# Notebook: antibody Fv designs against a DUF2000 domain-containing protein

The target is a bacterial DUF2000 domain-containing protein, and the binder is an antibody Fv. Residues are numbered sequentially along each chain.

Target sequence: MTTPTRFDWDTKIAVVLRDDLQDWQKLNVTAFTTSGIAATVDGVVGEPYVDGDGTKYLPMFRQPVLVFSADAQRLKTIHERALRRDVIVAIYPEAIFATNNDDDNRATITDVPTDQLVLAGIAVRGDKREVDKVVRGAAMHT

Starting design, heavy and light chains: VH: QVQLVQSGAEVKKPGSSVKVSCKVSGGKESMRQVNWVRQAPGQGLEWMGRINALLDLTNYAQKFQGRVTITADESTSTAYMELSSLRSEDTAVYYCARPFSELDKEIWGQGTMVTVSS VL: DIQMTQSPSSLSASVGDRVTITCQASQDTDDDINWYQHKPGKAPNLLISDVDDRATGVPSRFSGSGSGTHFTFTISSLQPEDIATYYCQHPGFFTPYTFGQGTKLEIK

Here is the predicted structure of the unmutated complex.
């Protein structure tokens, strides 16, 4: 008999949103950045949902997504921490709010140095201690 | 258990180059991040640069920009630091280091003595 | 670039003494400050990360405190094996990975 897996407490998924975003932007940044984690991390997505009639729906994350807010300066620091620590990183460049397709989204940053990126948000996944160190000083989003 | 093993001591002439290797051994970890730090006799620790092989990113200290090249070979779990146009003041012990997040412990190589003599 | 200035540059103390070393950062690092020990003939060793977070296996006599631009490293009761040079350090990424100049600690 196996103990049911609660959330994977040895790892964390965290999203940090710039605190001056509109509500729709915060929702979109959260969805976009976590999609890369869902697609690339084995075992992070659970089993399909099945309702009482047997209808199947797509699975979702099997661990929580923790959402934080930070001002632009702290988000830049958090970005720096993420790049130097042992976490995987997804970014949401602010410029892609103005684009309408994946090719144009990616093109917004191809000529931008890493330290000059303007981010609306970032998502990270890794060991819980590493993720906590990355997001240190950011407030939980209410 | 996990160790960083560096290449052996080298004696070089001014104007030549040196390439120091840093191999991860004793574990199944792929090379991700490696920092290079040196210490000249009577001096403090001096950061030279880093590579994040997962993100394919390198950063060099301004002092070494143009003379240092840091690379990694994921297939052999080995990082390299090459310093060109050597001068006598480049005589130092060269260290590689990387984080080992599962133990919250940074791991350092044993050091490589590079002597540059006229 | 960020400069890290330690005080004192060297220090002599007796076994059992409380030792304090300070570190001044030239600008606010959002408390991204580490402390290293470097013993003669050995590789540097990370003792404390993020101001006060002791690395695994580091004895409890080593501690850190501070915020902003002023940080303190303390050995509560000096042991003979603590002879080393101690460095504060900012790990950076966009800014350089910067060490202080070091504090050489000797036993009287």
């Amino acid at each position: 008999m196996t103990t049911p897996t609660r959330f994977d407490w040895d790892t964390k998924i965290a999203v940090v949103l710039r605190d001056d975003l509109q509500d729709w932007q915060k929702l979109n940044v959260t969805a976009f950045t976590t999609s890369g984690i869902a697609a690339t991390v084995d075992g992070v997505v659970g089993e399909p949902y099945v309702d009482g009639d047997g209808t199947k729906y797509l699975p979702m994350f099997r661990q929580p997504v923790l959402v934080f807010s930070a001002d632009a300066q702290r988000l830049k620091t958090i970005h720096e921490r993420a790049l130097r620590r042992d976490v995987i990183v997804a970014i949401y460049p602010e410029a892609i709010f103005a684009t309408n397709n994946d090719d144009d989204n990616r093109a917004t940053i191809t000529d931008v140095p890493t330290d000059q990126l303007v981010l609306a948000g970032i998502a990270v996944r890794g060991d819980k201690r590493e993720v906590d160190k990355v997001v240190r000083g950011a407030a939980m989003h209410t | 258990q996990v160790q960083l093993v560096q290449s052996g001591a080298e004696v070089k002439k001014p104007g030549s180059s040196v390439k120091v290797s840093c191999k991860v051994s004793g574990g199944k970890e792929s090379m991700r991040q490696v920092n290079w730090v040196r210490q000249a006799p009577g001096q403090g620790l001096e950061w030279m640069g880093r590579i994040n092989a997962l993100l394919d990113l390198t950063n060099y200290a301004q002092k070494f920009q143009g003379r240092v090249t840091i690379t990694a070979d994921e297939s052999t779990s080995t990082a390299y630091m090459e310093l060109s146009s050597l001068r006598s003041e480049d005589t130092a012990v060269y260290y590689c280091a990387r984080p080992f997040s599962e133990l919250d412990k940074e791991i350092w190589g044993q050091g490589t003595m590079v002597t540059v003599s006229s | 670039d960020i400069q890290m200035t330690q005080s004192p540059s060297s220090l002599s103390a007796s076994v059992g003494d409380r030792v304090t070393i300070t570190c001044q950062a030239s600008q606010d690092t959002d408390d991204d400050i580490n402390w290293y020990q470097h013993k003669p003939g050995k590789a540097p060793n990370l003792l404390i990360s993020d101001v006060d977070d002791r690395a695994t296996g580091v004895p409890s006599r080593f501690s850190g405190s501070g915020s902003g631009t002023h940080f303190t490293f303390t050995i509560s009761s000096l042991q003979p094996e603590d002879i080393a040079t101690y460095y504060c350090q900012h790990p950076g990424f966009f800014t350089p990975y910067t060490f202080g100049q070091g504090t050489k600690l000797e036993i009287k």

All structures and binding effects below are computed predictions; none was measured.

1. The first design carried one substitution in the starting Fv, light P91L, in CDR-L3. P91 had packed against the target's R84. The modelled interaction got weaker, and the starting design remained the incumbent. In the model, L91 made a backbone hydrogen bond to R84 in place of the packing. Nearby, light F93 and F94 each lost a backbone hydrogen bond to the target's E80, and F94 lost its contact with H79. The larger leucine may have disturbed its neighbours in the loop.

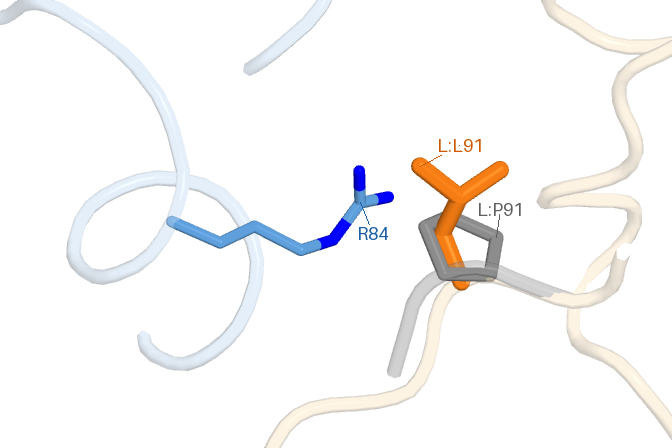
Light P91L beside the target's R84, with the old side chain in gray, the new one in orange and the target in blue. Each close-up shows one of several predicted models, with close polar atoms joined by dashes; a bond that most other predictions lack is treated as absent in the text.

2. Light G92A changed the next CDR-L3 position, again in the starting design. G92 has no side chain and made only slight contact with the target's E80 and R84. The substitution was computed to be strongly unfavorable, so the incumbent stood. The model gave no reliable placement for the variant. A92 adds just one methyl group, and a likely reading is that there was little room for it.

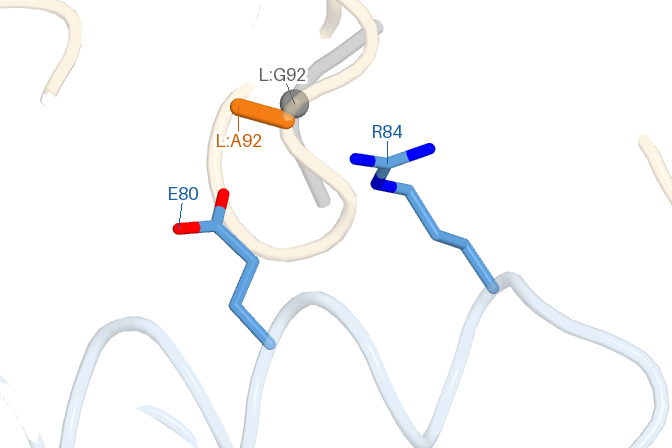
Light G92A, with the target's E80 and R84.

3. Heavy D104N replaced an acid in CDR-H3 with its neutral amide. D104 had packed on the target's R129 and formed a salt bridge with it, while sitting close to the like-charged E130. The prediction was essentially level with the incumbent, which was kept. N104 still packed on R129, without the salt bridge. Losing that attraction may have been offset by removing the repulsion from E130. Other contacts shifted too: heavy R98 gained a salt bridge with the target's D86, while heavy R32 lost its own.

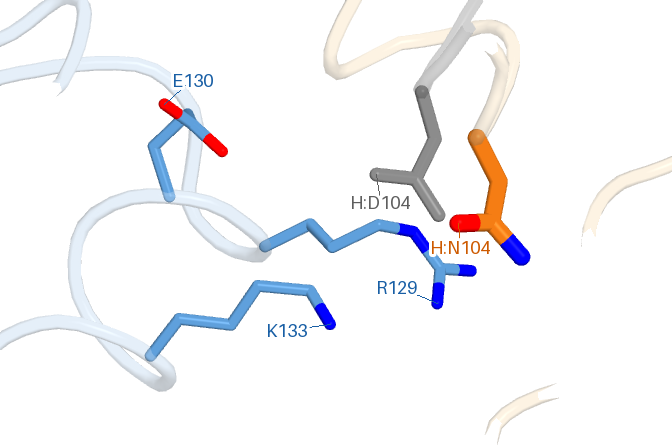
Heavy D104N near the target's R129, E130 and K133.

4. Heavy L55P altered CDR-H2, where L55 had packed on the target's L83, one nonpolar side chain against another. This design came out far behind in the prediction, and the incumbent did not change. No dependable pose was obtained for P55. Proline is nonpolar as well, so polarity does not explain the loss; its ring, tied into the backbone, may have reshaped the loop.

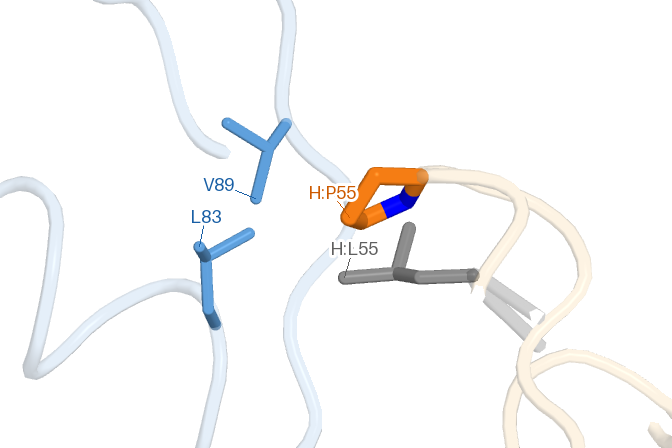
Heavy L55P, with the target's L83 and V89.

5. Light D30L was made in CDR-L1. D30 had formed salt bridges with the target's R74 and R81, packed on T77, and made backbone hydrogen bonds to R81 and R136. The modelled interaction got much weaker, and the incumbent was retained. The variant's position at the site could not be modelled with confidence. Leucine's side chain can neither pair with arginine nor form a hydrogen bond, a probable handicap in such polar surroundings.

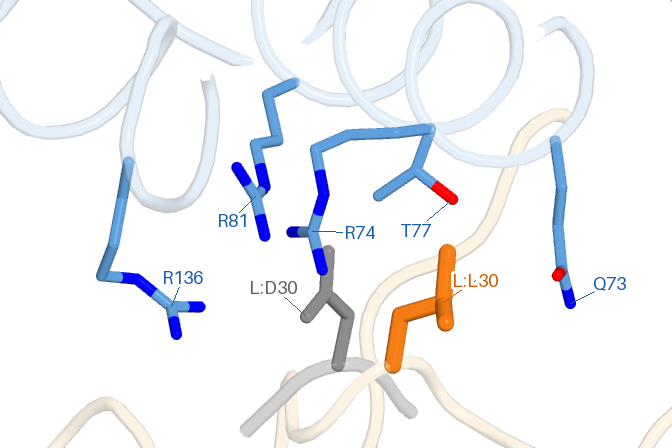
Light D30L among the target's Q73, R74, T77, R81 and R136.

6. Light F94N changed a broad contact in CDR-L3. F94 had packed on the target's K76, H79, E80, L83, T114 and D115, and its backbone had hydrogen-bonded to E80. The substitution was expected to hurt, and the design was set aside. Its pose was too uncertain to say what N94 touched. Asparagine is smaller and lacks an aromatic ring, so it probably could not cover the same surface.

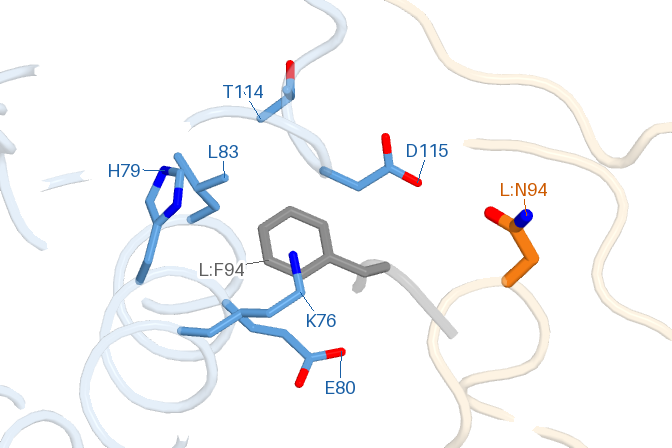
Light F94N, the variant laid onto the earlier design's pose, with the target's K76, H79, E80, L83, T114 and D115.

7. Heavy R50A shortened a long, charged side chain in CDR-H2. R50 had made only marginal contact with the target's R84, which carries the same charge. Even so, the design was predicted to be far worse, and the incumbent stayed. The variant had no trustworthy pose, and the slight original contact does not account for so large a loss. R50 may matter in some way that its contacts do not show.

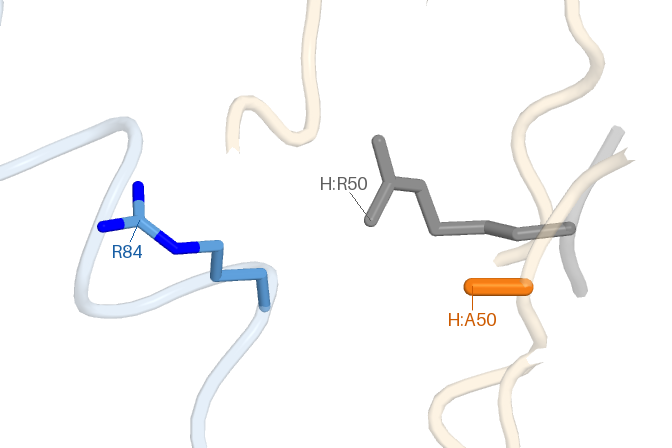
Heavy R50A beside the target's R84.

8. Four substitutions were combined here: heavy Q33V, L54I and L57T, and light G92A. Q33, in CDR-H1, had used its side chain to hydrogen-bond to the backbone of the target's L83, R84 and R85, and had packed on R84. In CDR-H2, L54 lightly touched V87 and I88, and L57 lightly touched L83. G92 was still only grazing E80 and R84. The combination was computed to be highly unfavorable, and the incumbent was kept. With no reliable pose, the loss cannot be divided among the four, although G92A had also done badly alone.

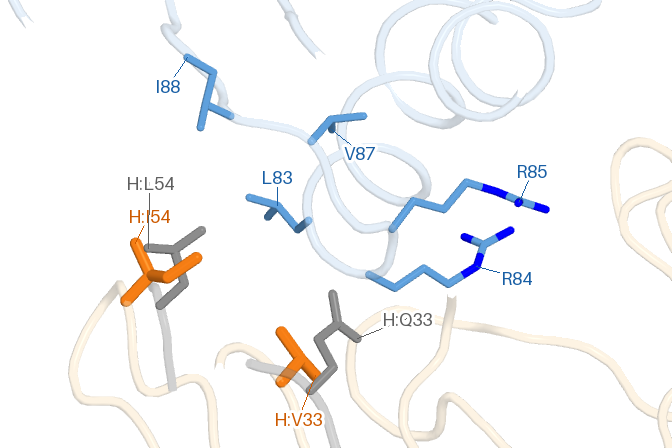
Heavy Q33V and L54I, with the target's L83, R84, R85, V87 and I88.

9. Heavy Q33V was then tested by itself in the starting design, putting at risk the same side-chain hydrogen bonds to the backbone of L83, R84 and R85. The modelled interaction got stronger, and this design became the incumbent. V33 packed on the target's D86 instead. Heavy R50 now packed on R84, L57 on L83, and S101 on D127. The compact, nonpolar valine may have let these neighbours settle closer, which would outweigh the lost hydrogen bonds.

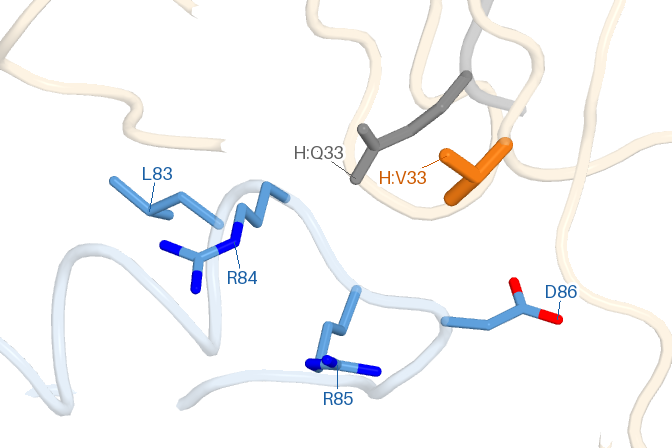
Heavy Q33V, with the target's L83, R84, R85 and D86.

10. With V33 in place, four more substitutions were made together: heavy R32K, P99F and D104N, and light F93Y. R32 had paired with the target's D86, P99 had lightly touched D86 and E130, D104 had bridged to R129, and F93 had packed on E80, L83 and R84. The set came out ahead in the prediction, and all four were carried forward. K32 kept the salt bridge with D86, F99 packed on E130 and K133, N104 still packed on R129, and Y93 held F93's contacts. The larger aromatic F99 plausibly added surface, but the gain belongs to the group. D104N alone had earlier made little difference.

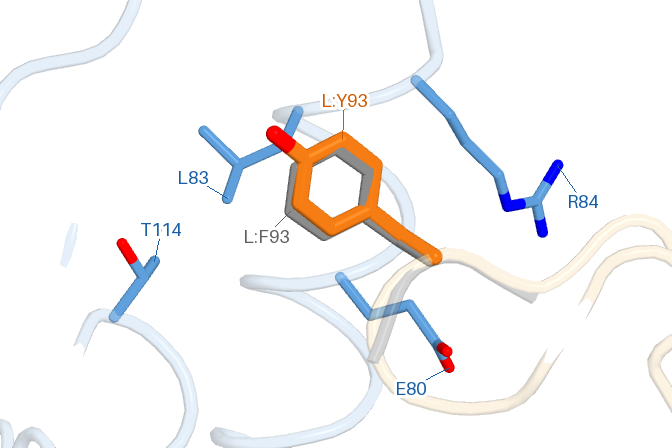
Light F93Y, with the target's E80, L83, R84 and T114.

11. The next design combined heavy L55W and S101Y with light D30Y and F94R. L55 packed on the target's L83 and V89. S101, in CDR-H3, hydrogen-bonded to D127 and packed on D127 and E130. D30 and F94 had the contacts described earlier. The combination was expected to hurt badly, and the incumbent was unchanged. None of the new side chains could be placed with confidence. Three of them are much bulkier than what they replaced, and R94 puts positive charge near K76, but no single change can be blamed.

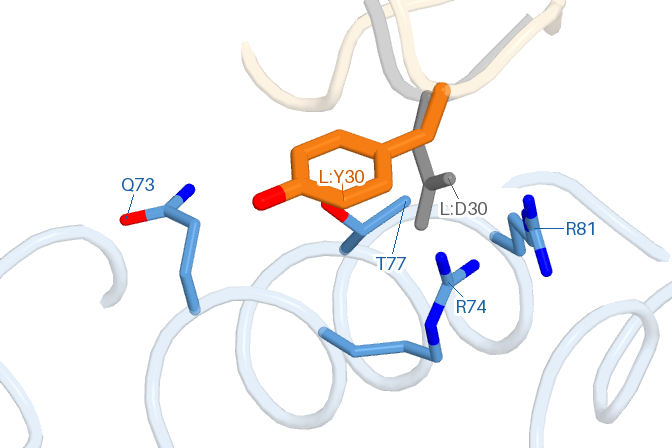
Light D30Y, with the target's Q73, R74, T77 and R81.

12. Light G92A was tried again, now in the improved background, where G92 made a backbone hydrogen bond to the target's R84. It was again predicted to be much worse, and the incumbent held. A92 lost that hydrogen bond and only brushed E80 and R84. Heavy N52, L57 and S101 each lost a contact as well. The extra methyl group, small as it is, again seems poorly tolerated.

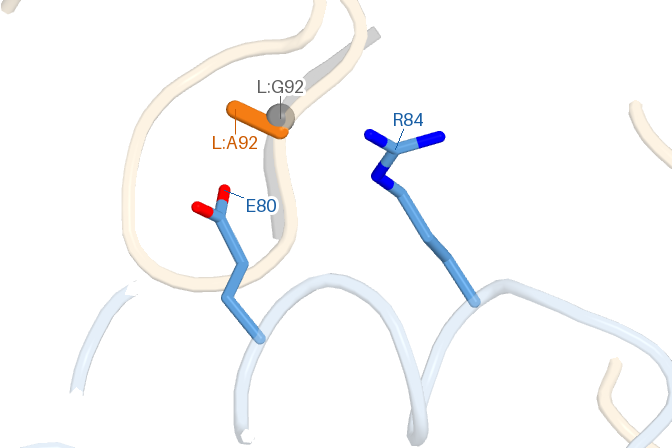
Light G92A in the later background, with the target's E80 and R84.

13. Heavy S101P replaced the CDR-H3 serine that hydrogen-bonded to the target's D127, packed on D127 and E130, and made a backbone hydrogen bond to R129. The modelled interaction got far weaker, and S101 was retained. P101 kept the packing and the backbone bond, and also touched D86. However, proline has no hydroxyl, so the hydrogen bond to D127 was gone, which may be part of the cost. Heavy F99 also lost its contact with K133.

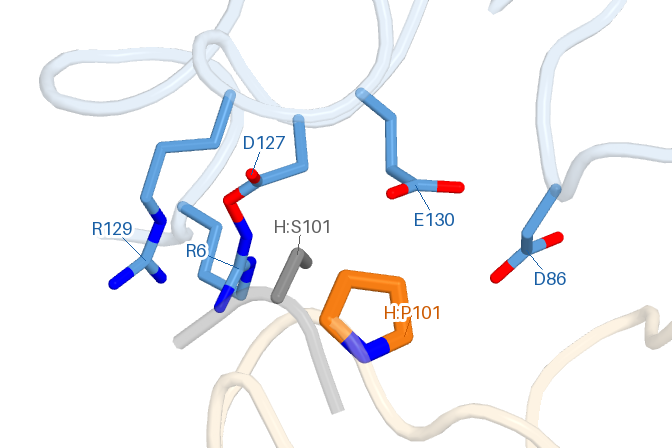
Heavy S101P, with the target's R6, D86, D127, R129 and E130.

14. Light D30S returned to CDR-L1, where D30 still held its salt bridges with the target's R74 and R81, packed on T77, and made backbone hydrogen bonds to R81 and R136. The substitution was computed to be favorable, and S30 joined the incumbent. Both salt bridges disappeared, as did the backbone bond to R136. S30 gained a side-chain hydrogen bond to T77 and kept the packing there and the backbone bond to R81. A small polar side chain evidently suits this spot in the model, though the contacts alone do not explain why it surpassed the acid.

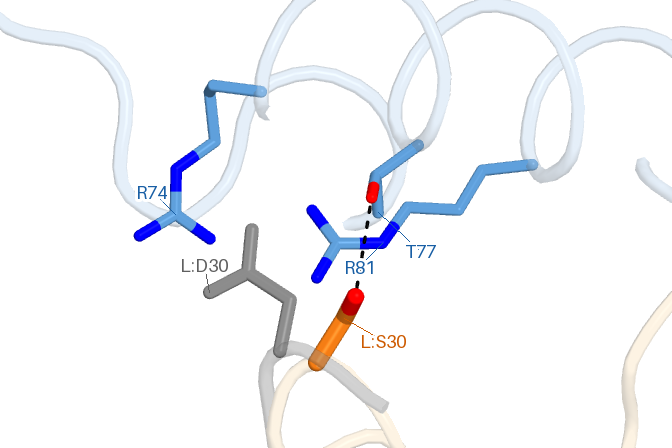
Light D30S, with the target's R74, T77 and R81.

15. Light G92A was repeated with S30 present. G92 now made only light contact with the target's R84. The design fell behind in the prediction, and glycine stayed. A92 lightly touched E80 and R84, while light F94 lost its packing on K76 and H79. The added methyl group may have pushed the neighbouring phenylalanine out of place.

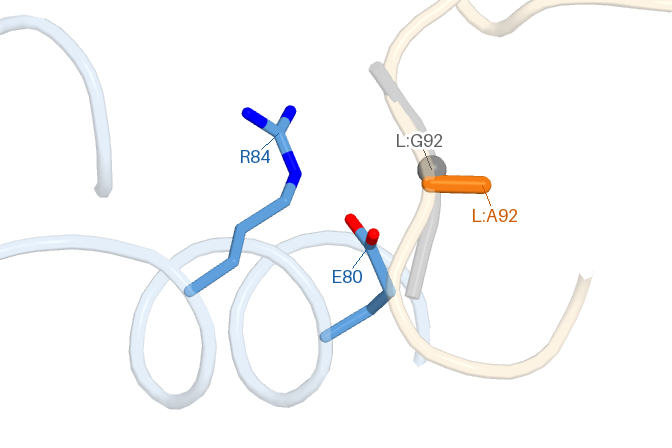
Light G92A with S30 present, near the target's E80 and R84.

16. The last design joined heavy V33S and N52K with light S30P and D32Y. V33 packed on the target's R85 and D86, and N52 used its side chain to hydrogen-bond to the backbone of L83 and R85. S30 was bound to T77 and R81, and D32 formed salt bridges with R81, R84 and R136. The modelled interaction got much weaker, leaving the incumbent in place. No confident pose emerged. Replacing D32 removes a negative charge facing three arginines, a plausible contributor, but the four effects cannot be separated.

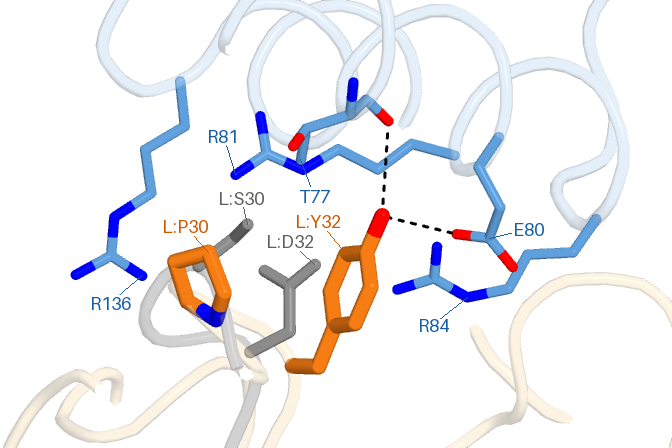
Light S30P and D32Y, with the target's T77, E80, R81, R84 and R136.

The best design overall was therefore number 14, with heavy R32K, Q33V, P99F and D104N and light D30S and F93Y. It was predicted to bind far better than the starting design.

Final design, heavy and light chains: VH: QVQLVQSGAEVKKPGSSVKVSCKVSGGKESMKVVNWVRQAPGQGLEWMGRINALLDLTNYAQKFQGRVTITADESTSTAYMELSSLRSEDTAVYYCARFFSELNKEIWGQGTMVTVSS VL: DIQMTQSPSSLSASVGDRVTITCQASQDTSDDINWYQHKPGKAPNLLISDVDDRATGVPSRFSGSGSGTHFTFTISSLQPEDIATYYCQHPGYFTPYTFGQGTKLEIK

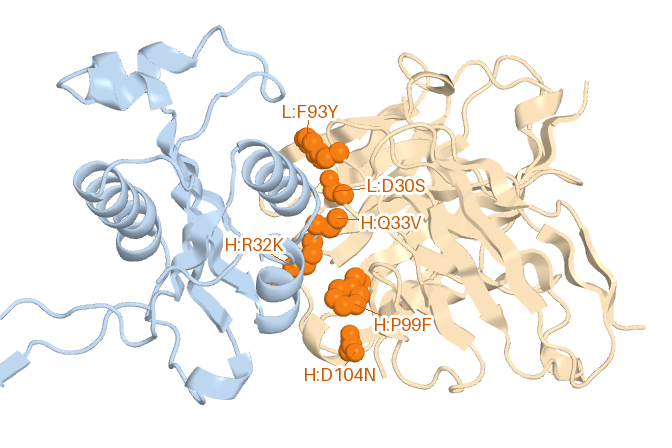
The whole final complex, with the target pale blue, the binder pale orange and the side chains that differ from the start shown as orange spheres.

The predictions favor a binder that matches a strongly charged surface with a nonpolar strip running through it. On the heavy chain, position 33 favors compact, nonpolar valine over glutamine, beside R85 and D86. Position 55 should keep leucine against L83 and V89; proline was poor there, and tryptophan failed only in company. Position 101 favors serine, which reaches D127, over proline. R50 is worth keeping, although its contacts do not say why. A positive residue at 32 suits D86, an aromatic at 99 can cover E130 and K133, and asparagine at 104 is acceptable beside R129, but the first two were never tested alone.

On the light chain, position 30 favors small, polar serine near T77; leucine was poor, and tyrosine and proline appeared only in losing combinations. Position 94 wants a broad aromatic side chain, position 91 favors proline over leucine, and position 92 should remain glycine, since even alanine was unfavorable in every background tried. Acids at 32 and 50 suit the surrounding arginines and lysine, though position 50 was never varied and 32 changed only within a group. The main things to avoid are extra bulk at light 92, proline at heavy 55 or 101, and the loss of the aromatic at light 94.